# Minibinder variants against protein FYV10

The target is protein FYV10 from leotiomyceta.

Target sequence: MTSTNLMSPTPPTTMPSWQRFERKVDEVKPSKTDINYLVMDYLVTNGYPAAAKRFAVEANIQPKADIESIQERVEIRGAIHSGDIQTAIEKINELSPQILDENPSLHFSLLRLQLVELIRRCTSTPDADITPALEFATSQLAPRAPTNPQFLEDLERTLALLIFPSENLAPSLATLLQPNLRKDIATKVNEAILKNQASGLGRAESQRDQTRWTSRPSEYWTLS

Starting binder sequence: MTREELKEKILRLLDKIKEKGAKYLAKFGERILKKNPGMTDEELFNLEKTVDLYLKYVEEMEKQ

Predicted starting complex, target first:
């Protein structure tokens, strides 16, 4: 059919989390302690705090990551999936303002999703006041739009939801109302939180190793 | 009010919004009208309502 055919593709460059875990186990003959920490890393990284707590008890190990940190990520993702984007932004900033400050595209995507949710509320009630959606767009999205042509396009497409009835939406506008918009943004937020946590840990360890002898971080020094 | 009168009203509201400094939203409204010459009466009314409410919001903020 096709010269390269449909399915002589290169192998995937990324692997699902469970396949990556299986390869780590198969590549080495690890101790039972090593296997337990690999399982915990999988559970923590993928946001399964109840399973992580249960496994830690059953395997009699200390978790490598703070279970409360997993819980916070689950709460943030839950807020995004339920459409409560204001709560999600507040919780992300409580974790670290740098998460959104260093990711302006992600920050704009969350704000745009909040505008979509405000518009949904306006269009679900016949007499709903659209002023909150317009206030939000003007105060939070419009100042950012000039910095990036994609931001301006996204803002304009989102505002068009106030103009065109849902049954007559062009396909590019209809995608804003698809449930996968929340899922895509929740995934990107989770990744940004994890990157921020990994960056902070690496920076802190590097500074401790290089800076001075008088500082005694509790983790490092208590092992002695 | 005729469709042409409604479009003219929308354009006047957009000009007032530009004068208030909200040029991106004004350009949004102009672009909608330009790219959608076949808008239904409902769509035109929705646009007029949105632009009118936005102008009232901006005018209300100036009083604060």

All structures and binding outcomes described here are computed predictions rather than measurements.

## Helix 3 and the target loops

The first candidate mutates binder glutamate 43 to tryptophan. Glu43, in helix 3, lies against target Phe164 and Pro165. Once tryptophan is introduced, the predicted interaction weakens, and the starting design remains the reference. No reliable bound arrangement emerges; the bulky indole may fit poorly against this target loop.

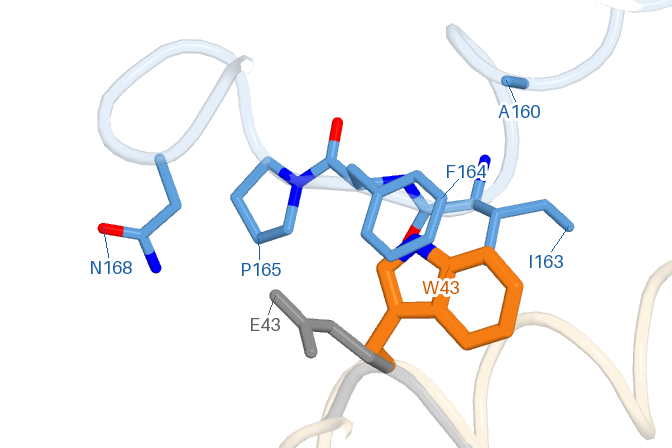
Glutamate 43 to tryptophan, overlaid on the reference pose near target Phe164 and Pro165, with the old side chain gray, the new one orange and target residues blue. The close-ups each come from a single predicted structure, whose polar contacts are dashed; the text counts only contacts that most of the models share.

The next candidate changes binder leucine 53 to lysine, at a helix 3 site touching target Ile130. Introducing lysine is predicted to raise binding greatly, and this candidate becomes the reference. Lys53 keeps the Ile130 contact, reaches target Leu134 and forms a salt bridge with target Asp129, while binder Arg31 gains packing against target Glu156. Lysine probably suits the site because its hydrocarbon stem covers nonpolar residues while its charged tip meets the neighboring acid.

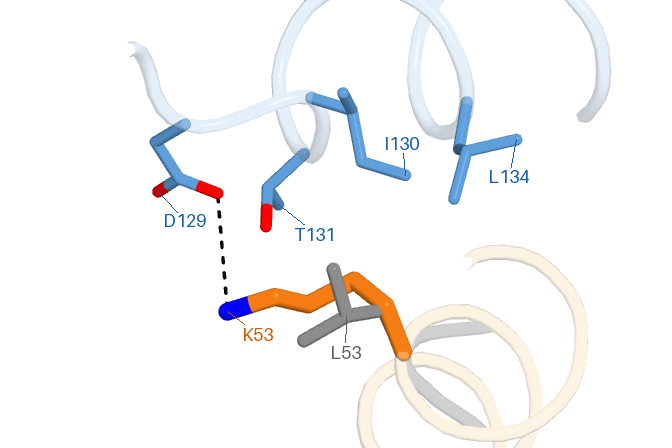
Leucine 53 to lysine, with target Asp129, Ile130 and Leu134.

## Helix 2 and the connecting loop

Binder tyrosine 24 to methionine is paired with glutamate 43 to phenylalanine. Tyr24, in helix 2, touches target Pro146 and Leu152, and Glu43 meets target Phe164 and Pro165. The pair registers as a large predicted regression from the reference and is dropped. The binder cannot be placed with confidence. Neither mutation can be blamed separately, although both aromatic replacements tried at position 43 occur in poorer candidates.

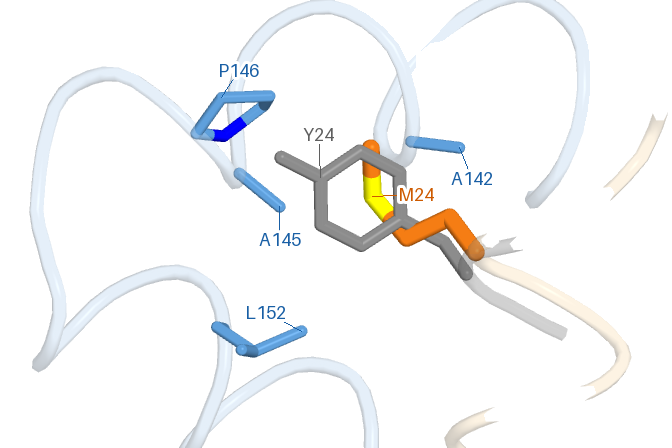
Tyrosine 24 to methionine, overlaid on the reference pose near target Pro146 and Leu152.

Binder phenylalanine 28 to arginine replaces a helix 2 ring that rests on target Glu156, Leu159, Ala160 and Ile163. Modelled binding moves sharply downward, so the reference stands. No dependable pose results, plausibly because a largely hydrophobic patch loses its aromatic cover and nothing else supplies it.

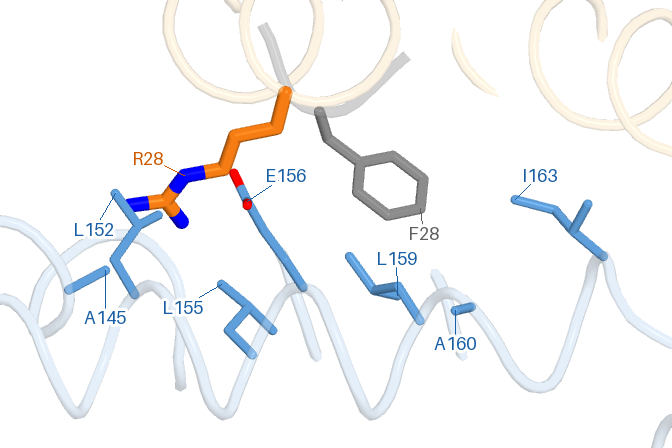
Phenylalanine 28 to arginine, overlaid on the reference pose near target Glu156, Leu159, Ala160 and Ile163.

In the binder loop between helices 2 and 3, methionine 39 to valine alters a residue touching target Phe164. With valine in place, the computed interaction weakens, and Met39 is retained. Val39 makes no persistent target contact, and binder Arg31 loses its packing against target Glu156. Valine is probably too short to reach the Phe164 ring.

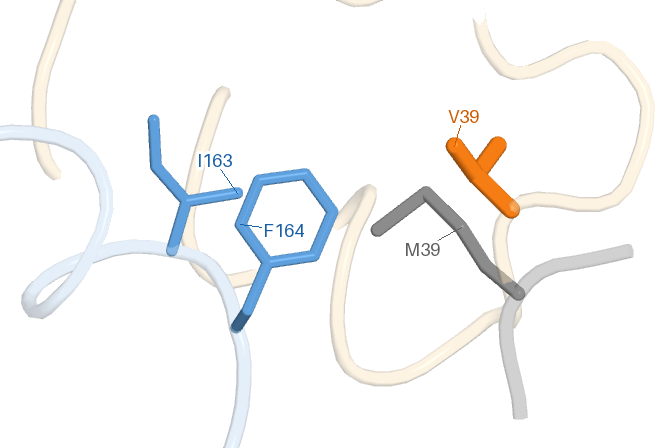
Methionine 39 to valine, with target Ile163 and Phe164.

## The face of helix 3

Binder tyrosine 57 to leucine removes a ring lying against target Glu135 and Thr138. This mutation is expected to leave binding essentially intact, and the reference keeps Tyr57. Leu57 still touches Glu135 and exchanges Thr138 for target Leu134, which suggests that one packing contact makes up for the other.

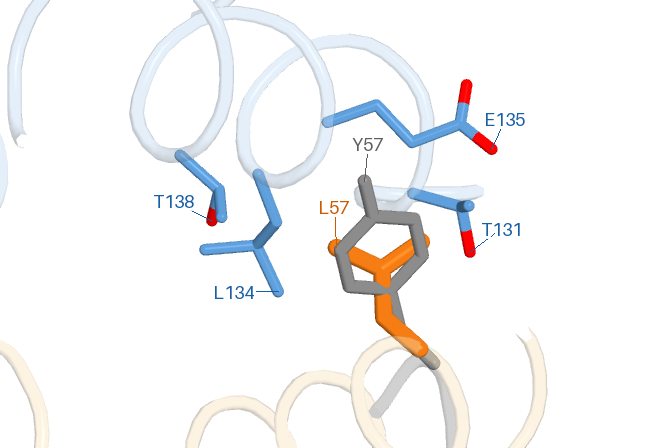
Tyrosine 57 to leucine, with target Leu134, Glu135 and Thr138.

Binder leucine 47 to tyrosine changes a side chain in contact with target Ile163. The prediction is a steep regression from the reference, and Leu47 stays. No convincing complex forms in the model. A close aliphatic fit against Ile163 may leave no room for a longer ring with a polar hydroxyl.

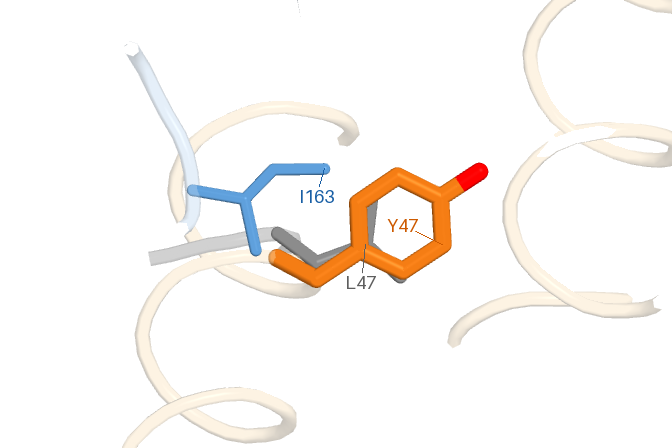
Leucine 47 to tyrosine, with target Ile163.

Another candidate combines binder asparagine 36 to arginine with leucine 47 to tyrosine. Asn36, in the loop, touches target Phe164, while Leu47 meets target Ile163. Predicted binding falls far below the reference, and neither mutation is kept. The pose is again uncertain. Tyr47 alone is enough for a large loss, so Arg36 evidently fails to rescue it, but its own effect is unknown.

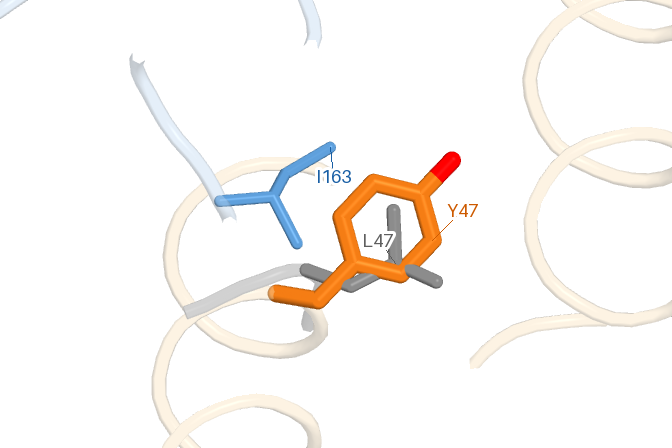
Leucine 47 to tyrosine in the double mutant, overlaid on the reference pose beside target Ile163.

## Around target Glu156, Phe164 and Pro165

Binder arginine 31 to histidine replaces a helix 2 residue that both lies against target Glu156 and forms a salt bridge with it. Once histidine is introduced, the modelled interaction weakens severely, and Arg31 is retained. The binder has no well-defined placement. Histidine is shorter and mostly uncharged at neutral pH, so it probably cannot sustain the ion pair.

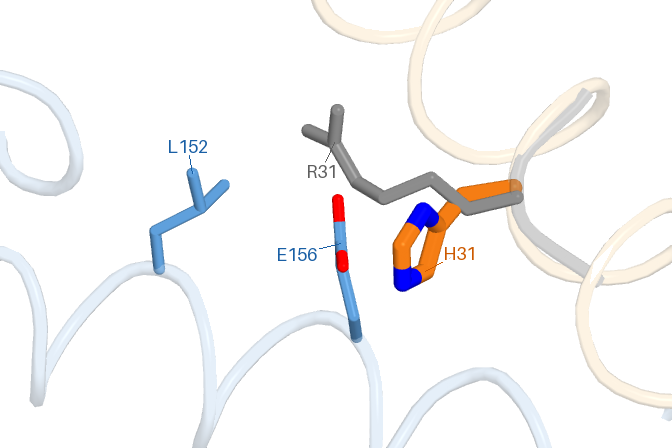
Arginine 31 to histidine, overlaid on the reference pose near target Leu152 and Glu156.

Binder isoleucine 32 to leucine, in helix 2, comes together with asparagine 36 to tryptophan, in the loop. Both original residues contact target Phe164. Introducing the pair is predicted to lower binding greatly, leaving the reference unchanged. No trustworthy contacts can be assigned. Altered branching or added bulk could disturb the fit around Phe164, but the two effects are not separated.

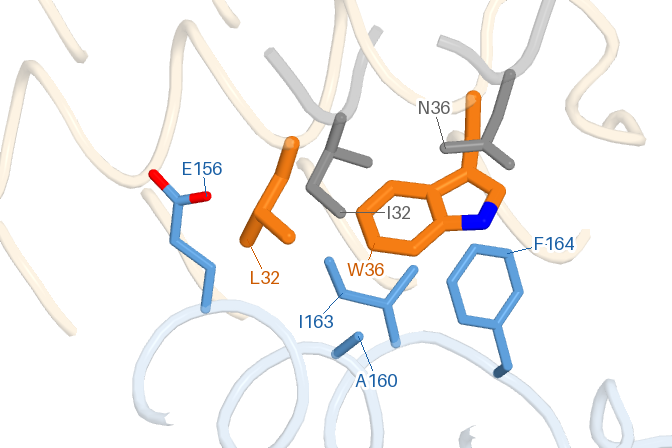
Isoleucine 32 to leucine and asparagine 36 to tryptophan, with target Ala160, Ile163 and Phe164.

Binder glutamate 42 to phenylalanine affects a residue early in helix 3 that touches target Pro165. The computed result is no appreciable change from the reference, which keeps Glu42. Phe42 touches the same proline, suggesting that this contact depends little on charge or aromatic character.

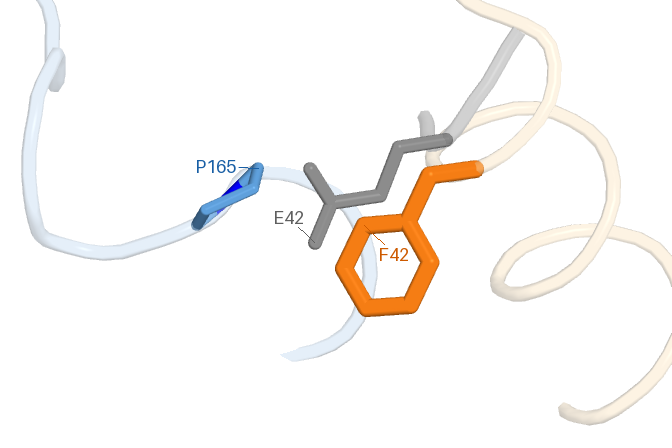
Glutamate 42 to phenylalanine, with target Pro165.

## Helix 2 and the target helices

Binder tyrosine 24 to valine shortens the side chain that meets target Pro146 and Leu152. Predicted binding moves upward, and this candidate, carrying Val24 and Lys53, becomes the reference. Val24 contacts target Ala142 instead. A compact side chain may let helix 2 settle more comfortably, although the contacts alone do not explain the gain.

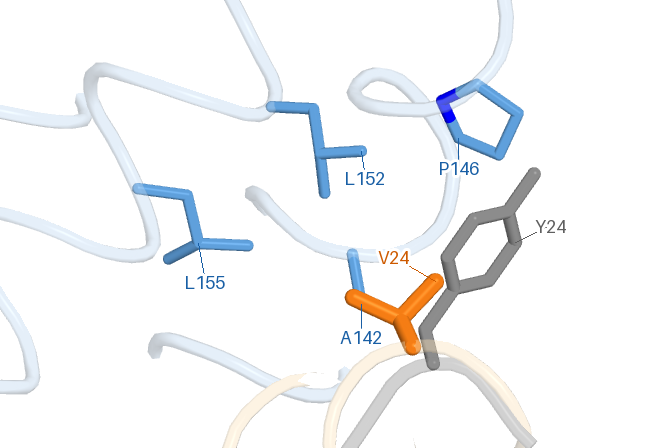
Tyrosine 24 to valine, with target Ala142, Pro146 and Leu152.

Binder leucine 25 to isoleucine is next combined with phenylalanine 28 to arginine. In this reference, Leu25 touches target Leu159, and Phe28 covers target Glu156, Leu159 and Ala160. With both mutations present, the predicted interaction weakens greatly, and the candidate is set aside. Its binding mode is unresolved. Both changes could disrupt packing on Leu159, though this candidate cannot apportion the loss.

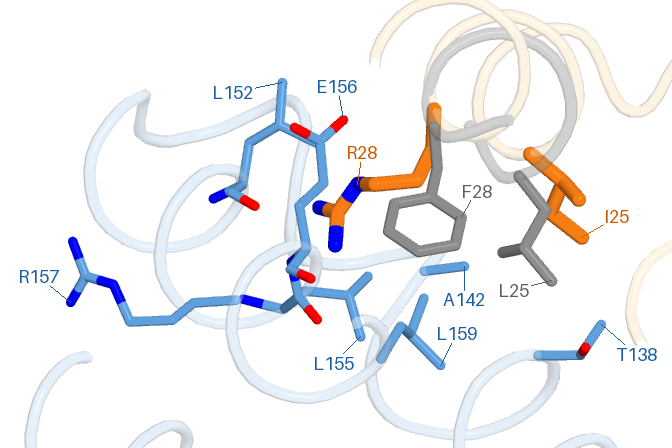
Leucine 25 to isoleucine and phenylalanine 28 to arginine, overlaid on the reference pose near target Leu155, Glu156 and Leu159.

Binder phenylalanine 28 to arginine is then made alone in the Val24 reference, replacing the same ring over target Glu156, Leu159 and Ala160. Introducing it is expected to lower binding sharply, and the reference holds. Again no reliable pose appears. The loss therefore does not require Ile25, and it fits the idea that this patch needs hydrophobic cover.

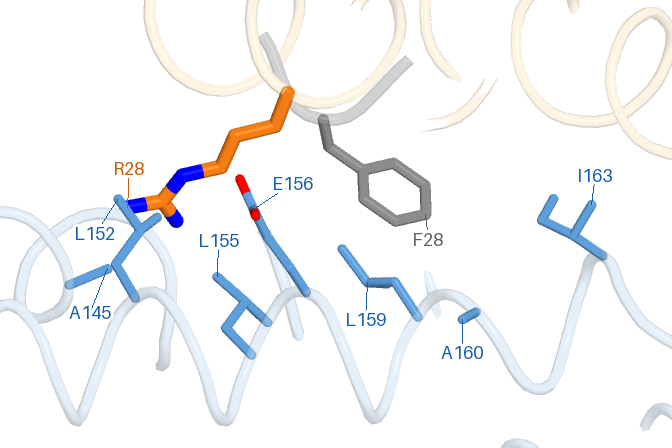
Phenylalanine 28 to arginine, overlaid on the reference pose near target Glu156, Leu159 and Ala160.

Binder phenylalanine 28 to arginine is also paired with glycine 29 to phenylalanine. Phe28 touches target Glu156, Leu159 and Ala160, whereas its helix 2 neighbor Gly29 has no lasting target contact. The pair is a predicted improvement on the reference, and both mutations are kept.

Arg28 runs along target Leu152, Leu155, Glu156 and Leu159 and forms a salt bridge with Glu156, while Phe29 covers target Leu159 and Ile163. Binder Leu25 gains contact with target Ala137, and binder Ile32 with target Glu156 and Leu159. Binder Tyr54 loses its packing against target Thr138, though a hydrogen bond links them.

Since Arg28 alone fares much worse in the same background, Phe29 accounts for the reversal. Its ring probably restores the hydrophobic cover, freeing arginine to pair with the acid. Phe29 without Arg28 is untested.

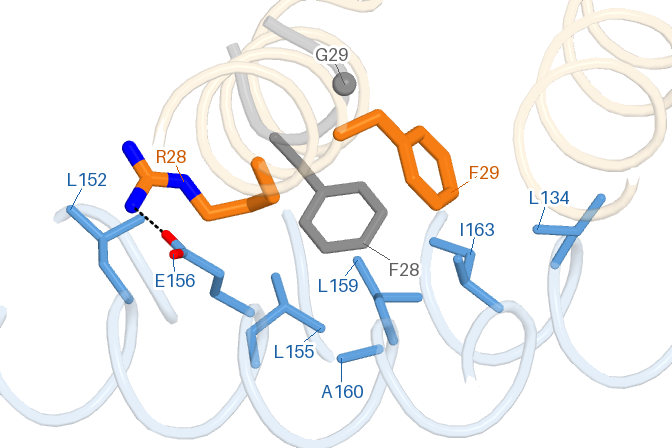
Phenylalanine 28 to arginine and glycine 29 to phenylalanine, with target Leu152, Leu155, Glu156, Leu159 and Ile163.

## The whole interface

The best design of the series carries Val24, Arg28, Phe29 and Lys53. Its interface is modelled with confidence, and its predicted binding is far better than that of the starting design.

Final binder sequence: MTREELKEKILRLLDKIKEKGAKVLAKRFERILKKNPGMTDEELFNLEKTVDKYLKYVEEMEKQ

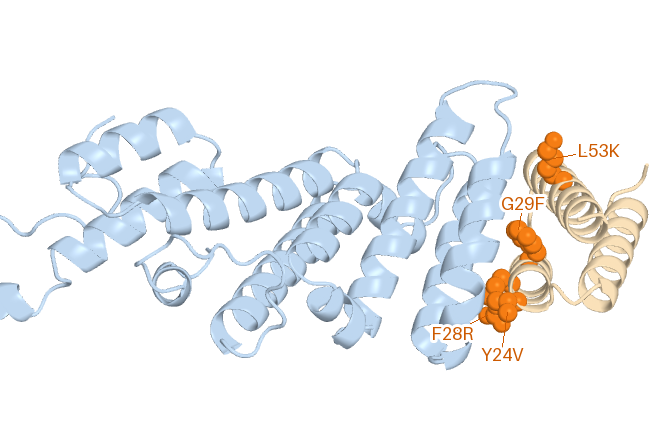
The final complex, with the target pale blue, the binder pale orange and side chains that differ from the start as orange spheres.

The predictions favor hydrophobic cover over target Leu159, Ile163 and Phe164, flanked by long, positively charged side chains. On the binder, this means an aromatic ring at position 28 or 29, leucine at 47 and the reach of methionine at 39. Binder Lys53 pairs with target Asp129, and binder Arg31 with target Glu156, joined there by binder Arg28 and Lys35. Binder Asn46 hydrogen bonds to the backbone of target Ile163, although its importance is untested. Compact valine is preferred to tyrosine at binder position 24, while position 42 tolerates phenylalanine and position 57 leucine.

The predictions disfavor shortening binder residues 31 or 39, placing tryptophan at 43 or tyrosine at 47, and combining Leu32 with Trp36. They also disfavor exchanging the ring at position 28 for arginine unless a neighboring ring takes over the hydrophobic patch.